Side-chain swaps in a minibinder against a Parafrankia NTF2 family protein

The starting design is a 94-residue minibinder that rests a helix and part of its sheet against a nuclear transport factor 2 family protein from Parafrankia. However plausible they look, all structures and binding effects here are computed, not measured.

Target: MTAPQPGQAGPLTAQQANPLGQLNQVTRLVTTLLSAWNESDPGRRTDVLETCCAPEISYVNPISAAQGPAAVADLIGAINTQFPGIAPHRTSGIDFHHTHARFSWVMRDRAGQELLAGFDIVTLTPDQARIASVVTFFGPLPPATVTYTYEMR

Starting binder: GISIRVRLYRAEDGRLAYELILRMPRASEAQARRNARFLARLYAGGNPVRPAPPVQDDPDEEVLEQFEARARLPVPAGGLADFNLTVSVRRRRS

Computed backbone of the complex, before any changes:
Amino acid sequence: MTAPQPGQAGPLTAQQANPLGQLNQVTRLVTTLLSAWNESDPGRRTDVLETCCAPEISYVNPISAAQGPAAVADLIGAINTQFPGIAPHRTSGIDFHHTHARFSWVMRDRAGQELLAGFDIVTLTPDQARIASVVTFFGPLPPATVTYTYEMR
Amino acid sequence: GISIRVRLYRAEDGRLAYELILRMPRASEAQARRNARFLARLYAGGNPVRPAPPVQDDPDEEVLEQFEARARLPVPAGGLADFNLTVSVRRRRS
């Protein structure tokens, strides 16, 4: 949902000229990111990620981190090797403001069985052309009675 | 849904312990067991994952299933450490 902004003047980029196209671009970036899980060839997986990710993309989940599209492709590939046919499905709309998006997902095996649910927070580059960072969390938010899900001694 | 909690501590045998504790207040038992098996294998990173006899440590909860593995995992201070990983599935006793 977009509304006209008062005082907007001067030439617009293609993205600014169609505000719904900007939302479609965010959707395409997120969809392309998730589609990398369906690429079995490592070179094609890297190529897909290079179309949607900044060269310095940072990816972090609870057990690993990767920098750059090739490293993200390697991380995906390692998981896909361990769990053949595993892929994420987005299970929410995309909540988006400024350069930040959030959405939920489920990981399903080849048979369609849900293995894990979680959510991502994605930040785009300032020009919104590429994904600059992904932070992945596993499981739902804790209830308010649990200040931290993480205990150290 | 399935809640996930993490406990990270030094065990009595001197080794680092990483516990994933899954609770199923709004999920089926089958779903919770699938989540736990997946997480155990994912966190173990290719190391063998073994079922273990569940340890019952709370009269208000039943531990339904437990997995153990060695795992190399991030620590909050930065970097990686080697852990004895435990993944357990728990249900509230009625």

On the binder's first helix, F38, L39, L42 and Y43 cover a hydrophobic patch that includes target I63, F83, L116 and F138. The binder's first strand makes backbone hydrogen bonds with target T149, E151 and R153. Each mutant is built on, and compared with, the best design so far.

Applied to this binder, L22Y is predicted to help binding. The leucine, on the second strand, has no steady partner. Tyrosine reaches target L116, G139 and P140 and hydrogen-bonds to the backbone of A117. That extra reach probably outweighs the losses elsewhere, which include a salt bridge from binder R7 to target E151. The swap is kept.

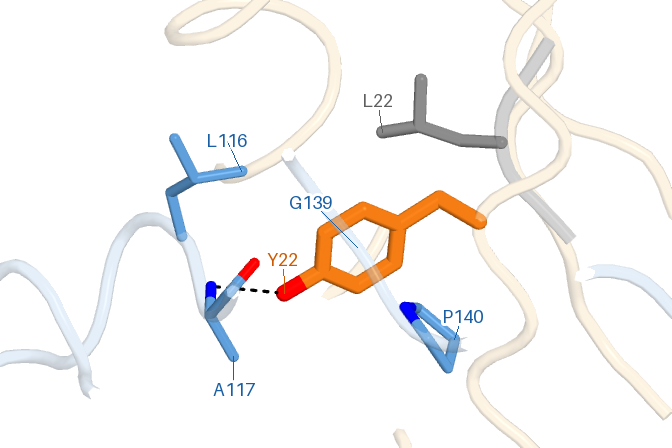
L22Y, with the old side chain in gray, the new one in orange, and target L116, A117, G139 and P140 in blue. Throughout, dashed lines are the polar contacts of just the one model drawn; the description keeps to bonds found in a majority of the models.

As for Y22M with R34E, this mutant is expected to bind about as well as the best design so far. Methionine retains only target P140, and glutamate on the helix gives up arginine's hydrogen bond and packing with target Q113. The contacts don't explain why this costs so little. Neither swap is kept.

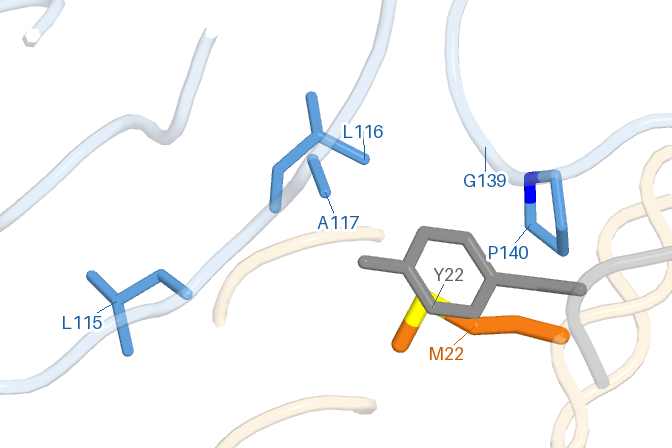
Y22M beside target L115, L116, A117, G139 and P140.

After R23P, the predicted affinity is higher. Arginine lies against target P143, whereas proline sits against P140 and P142, and a compact ring plausibly suits this proline-rich loop. Binder R5, L16 and E19 also pick up contacts along target T147 to T149. The proline carries forward.

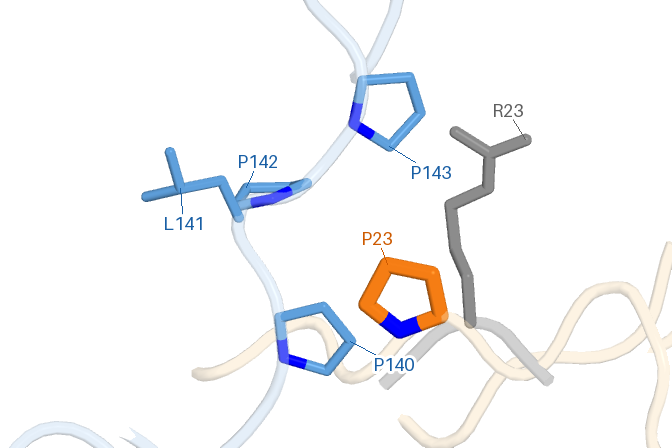
R23P against target P140, L141, P142 and P143.

L42R is predicted to be very damaging to binding. Leucine reaches from the helix onto target I63 and F138, and with arginine the binder can't be placed reliably at all. The likely problem is a charge pushed into a greasy patch. L42 stays.

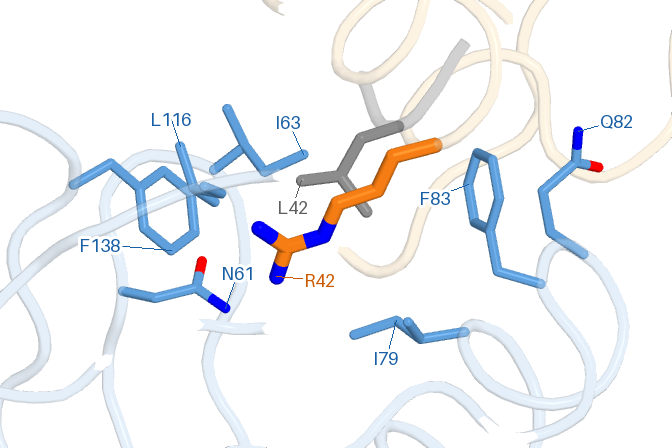
L42R among target I63, I79, F83, L116 and F138.

With R34M and N35T together, the binder is modelled to hold the target more tightly. Methionine loses the hydrogen bond to target Q113 but lies against both Q113 and L115. Threonine replaces asparagine's packing on target L115 with a hydrogen bond to its backbone, and binder Y18 gains target P62. Either helix swap could be responsible, and both are kept.

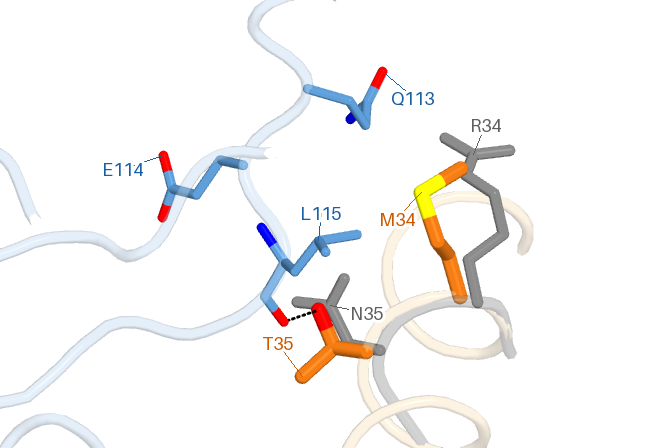
R34M and N35T near target Q113, E114 and L115.

On this new background, L16H leaves the computed affinity about the same. Both side chains rest on target T149 from a binder loop, so the spot seems tolerant, although binder Y18 loses target P62. Leucine is retained.

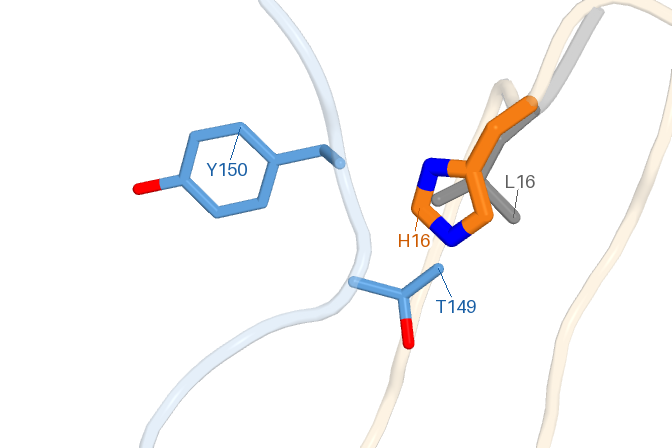
L16H next to target T149 and Y150.

The reversion Y22L is predicted to hurt binding. Leucine still touches target F138 and G139, but misses L116, P140 and the hydrogen bond to the A117 backbone. Several contacts along target T147 to T149 also go. This supports the idea that tyrosine fits better than a shorter, branched side chain, and Y22 stays.

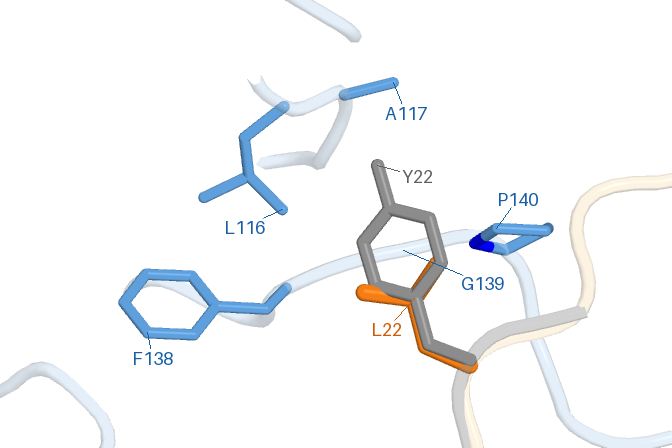
Y22L with target L116, A117, F138, G139 and P140.

For Y18T plus E19D, the prediction is looser binding. Threonine loses the ring's contact with target P62. Glutamate packs against target Y148 and T149 and hydrogen-bonds to both the backbone and side chain of T149, while aspartate only grazes the pair. Both second-strand replacements may be too short, but their effects can't be separated. Both are dropped.

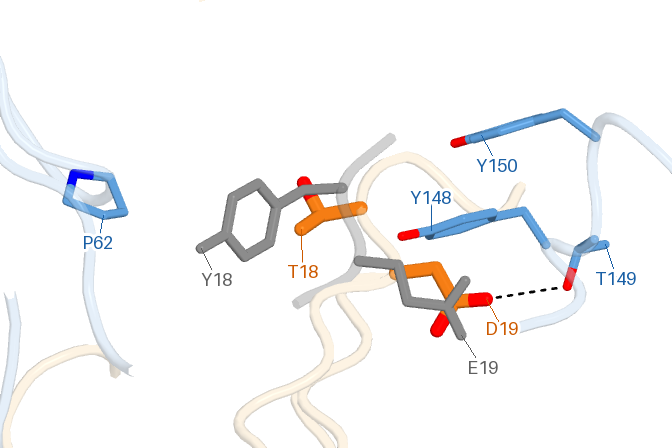
Y18T and E19D with target P62, Y148, T149 and Y150.

After I21V, the modelled affinity is essentially unchanged. Valine meets target P142, V146 and Y148 just as isoleucine does, so the extra carbon appears dispensable at this strand position. The best design so far keeps I21.

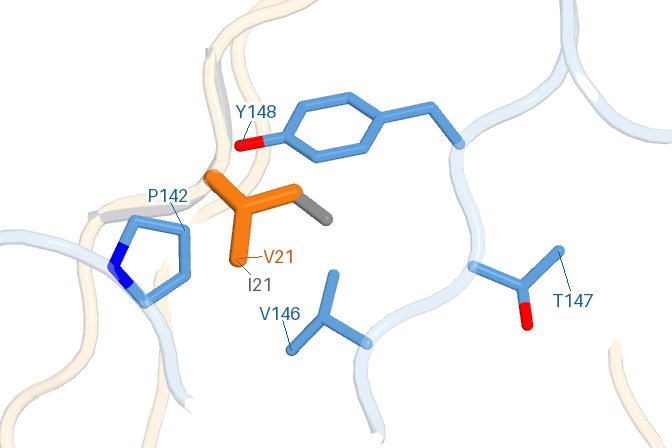
I21V facing target P142, V146 and Y148.

Applied together, Y22F and Y43R are predicted to harm binding severely, and no dependable arrangement of the complex emerges. Phenylalanine lacks the hydroxyl that presumably bonds to target A117, while arginine puts a charge where a ring covered target P62, I63 and F138. The charge is a reasonable suspect, but neither swap is tested alone. Both are discarded.

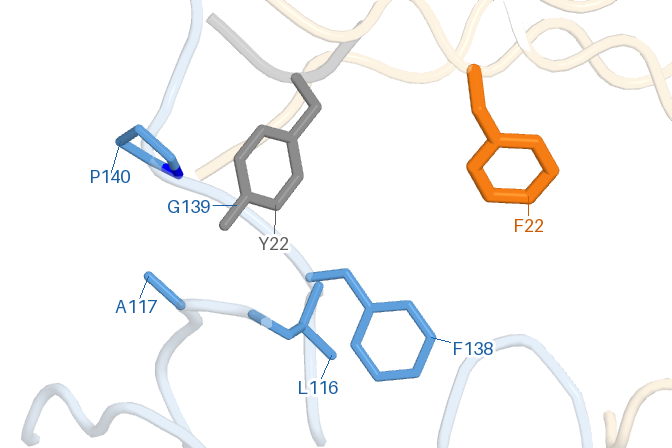
Y22F, laid onto the earlier design's pose, near target L116, A117, F138 and P140.

As for I21P, the mutant is expected to bind more loosely. Proline keeps target P142 and Y148 but loses V146, and binder Y18 and Y22 lose target P62 and P140 respectively. Since valine is tolerated here, proline's constrained backbone or different shape is a likelier cause than size. The swap is dropped.

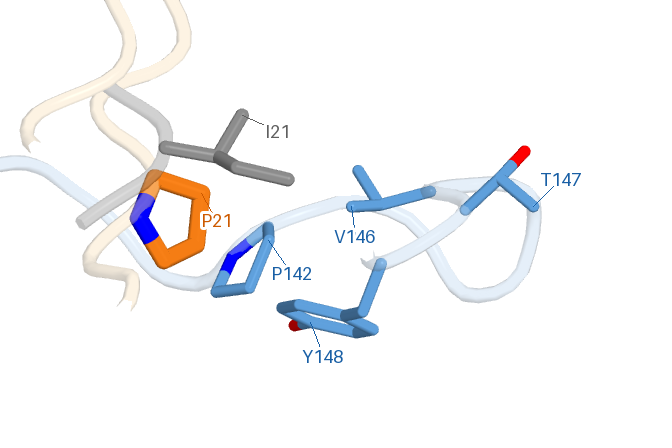
I21P beside target P142, V146 and Y148.

After G46A, the predicted affinity stays about level. This loop glycine only brushes target Q82, and alanine has no steady contact. The backbone of binder G45 gains a hydrogen bond to target Q82 with no evident benefit, so G46 remains.

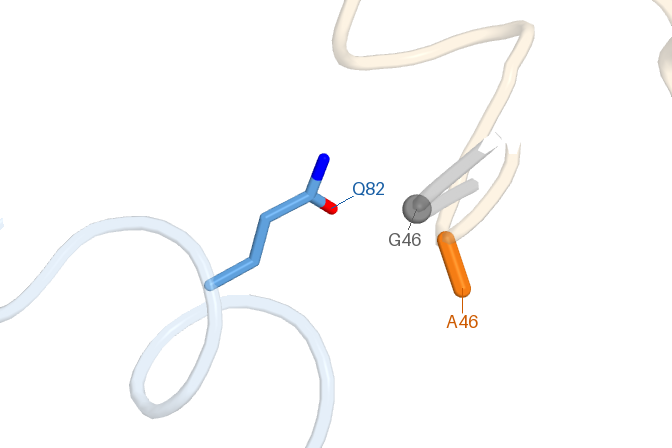
G46A near target Q82.

The pair T35V and D58Q is predicted to weaken binding. Valine has threonine's shape without its hydroxyl, and it loses the hydrogen bond to the backbone of target L115. The loop glutamine just skims target T149, where aspartate had no steady partner, and binder R5, R7 and L16 lose their holds on target T147 and T149. The missing hydroxyl may matter, but D58Q could contribute too. Neither is kept.

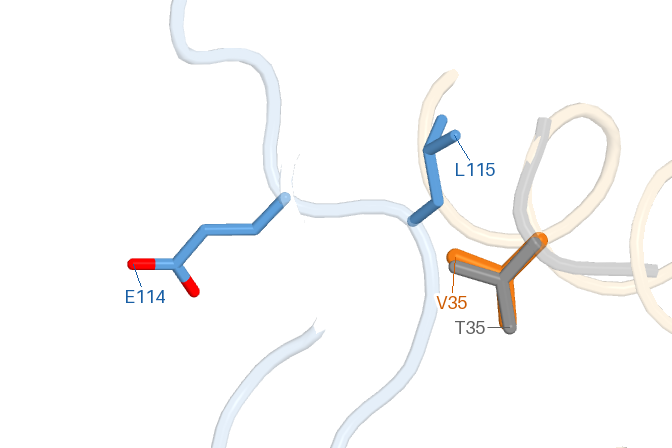
T35V alongside target E114 and L115.

With Y43L, the computed grip on the target is looser. Tyrosine spans target P62, I63 and F138, while leucine reaches only I63. Binder L39 and L42 gain some packing, but contacts with target T147 and T149 are lost. Being hydrophobic is apparently not enough at this helix position, and Y43 stays.

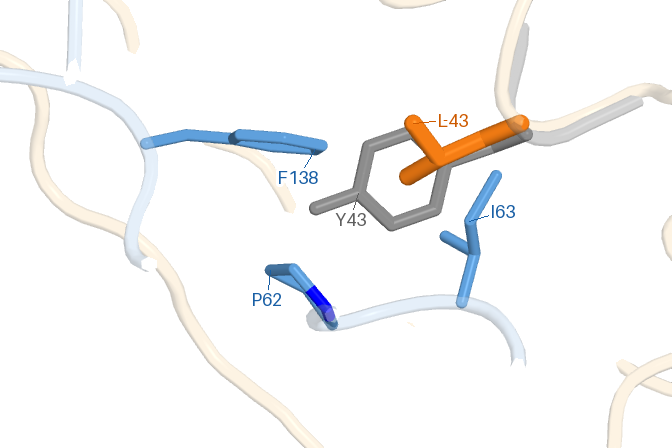
Y43L over target P62, I63 and F138.

After L20P, the expected affinity is about the same. Proline gives up leucine's contact with target F138, but binder L39 picks that residue up, which may compensate. The contacts don't really explain why this strand accepts proline here and not one position along. L20 is retained.

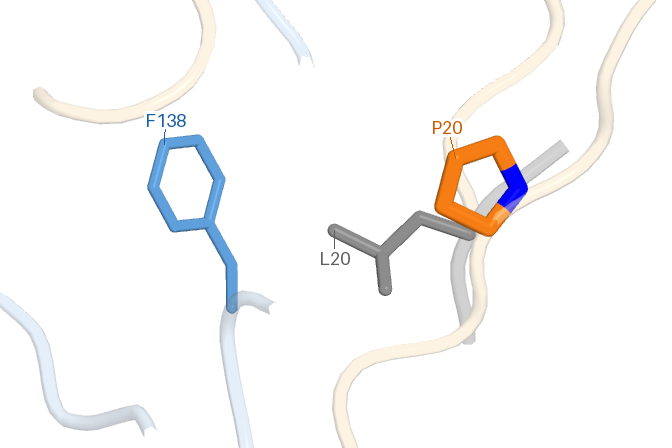
L20P next to target F138.

Applied to the same design, L42K is predicted to be highly detrimental. Leucine's packing on target I63 and F138 gives way to a complex that can't be modelled with confidence. As with arginine, the cost of burying a positive charge is the probable reason, and the swap is rejected.

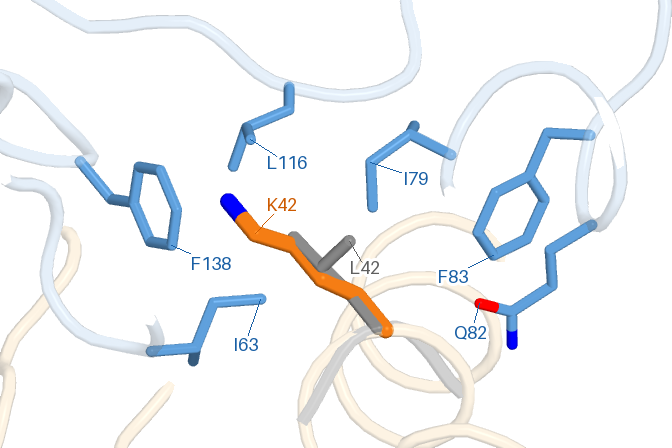
L42K, laid onto the earlier design's pose, among target I63, I79, F83 and F138.

The best design overall carries L22Y, R23P, R34M and N35T. It has a confidently modelled interface and is predicted to bind far better than the start.

Final binder: GISIRVRLYRAEDGRLAYELIYPMPRASEAQARMTARFLARLYAGGNPVRPAPPVQDDPDEEVLEQFEARARLPVPAGGLADFNLTVSVRRRRS

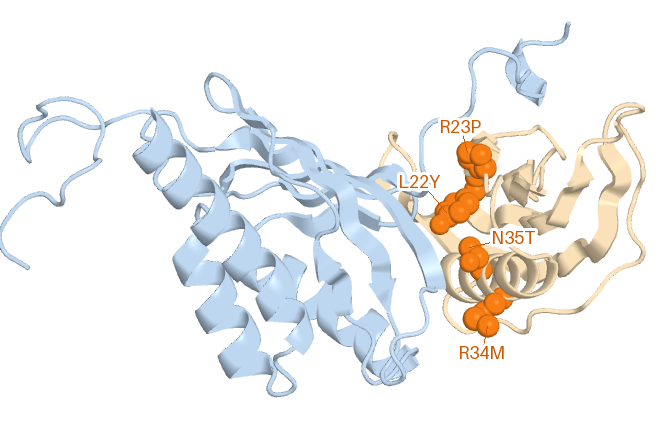
The whole final complex, with the target in pale blue, the binder in pale orange and the side chains that differ from the start as orange spheres.

Against this target, the predictions favor a helix with a hydrophobic face: binder F38 over target F83, I86, L115 and L116, leucine at 42 on target I63 and F138, and a broad aromatic ring beside it at 43. Earlier on that helix, they favor methionine at 34 and threonine at 35 as a pair, supplying packing and a hydrogen bond at target L115.

On the binder's second strand, they favor tyrosine at 22 reaching the backbone of target A117, proline at 23 against the target's prolines, and isoleucine or valine at 21. Binder Y18 and E19 are best left long enough to reach target P62 and T149. The changes to avoid are proline at binder position 21, leucine at 22 or 43, the pairs Y18T with E19D and T35V with D58Q, and above all a positive charge at 42 or the combination of Y22F and Y43R.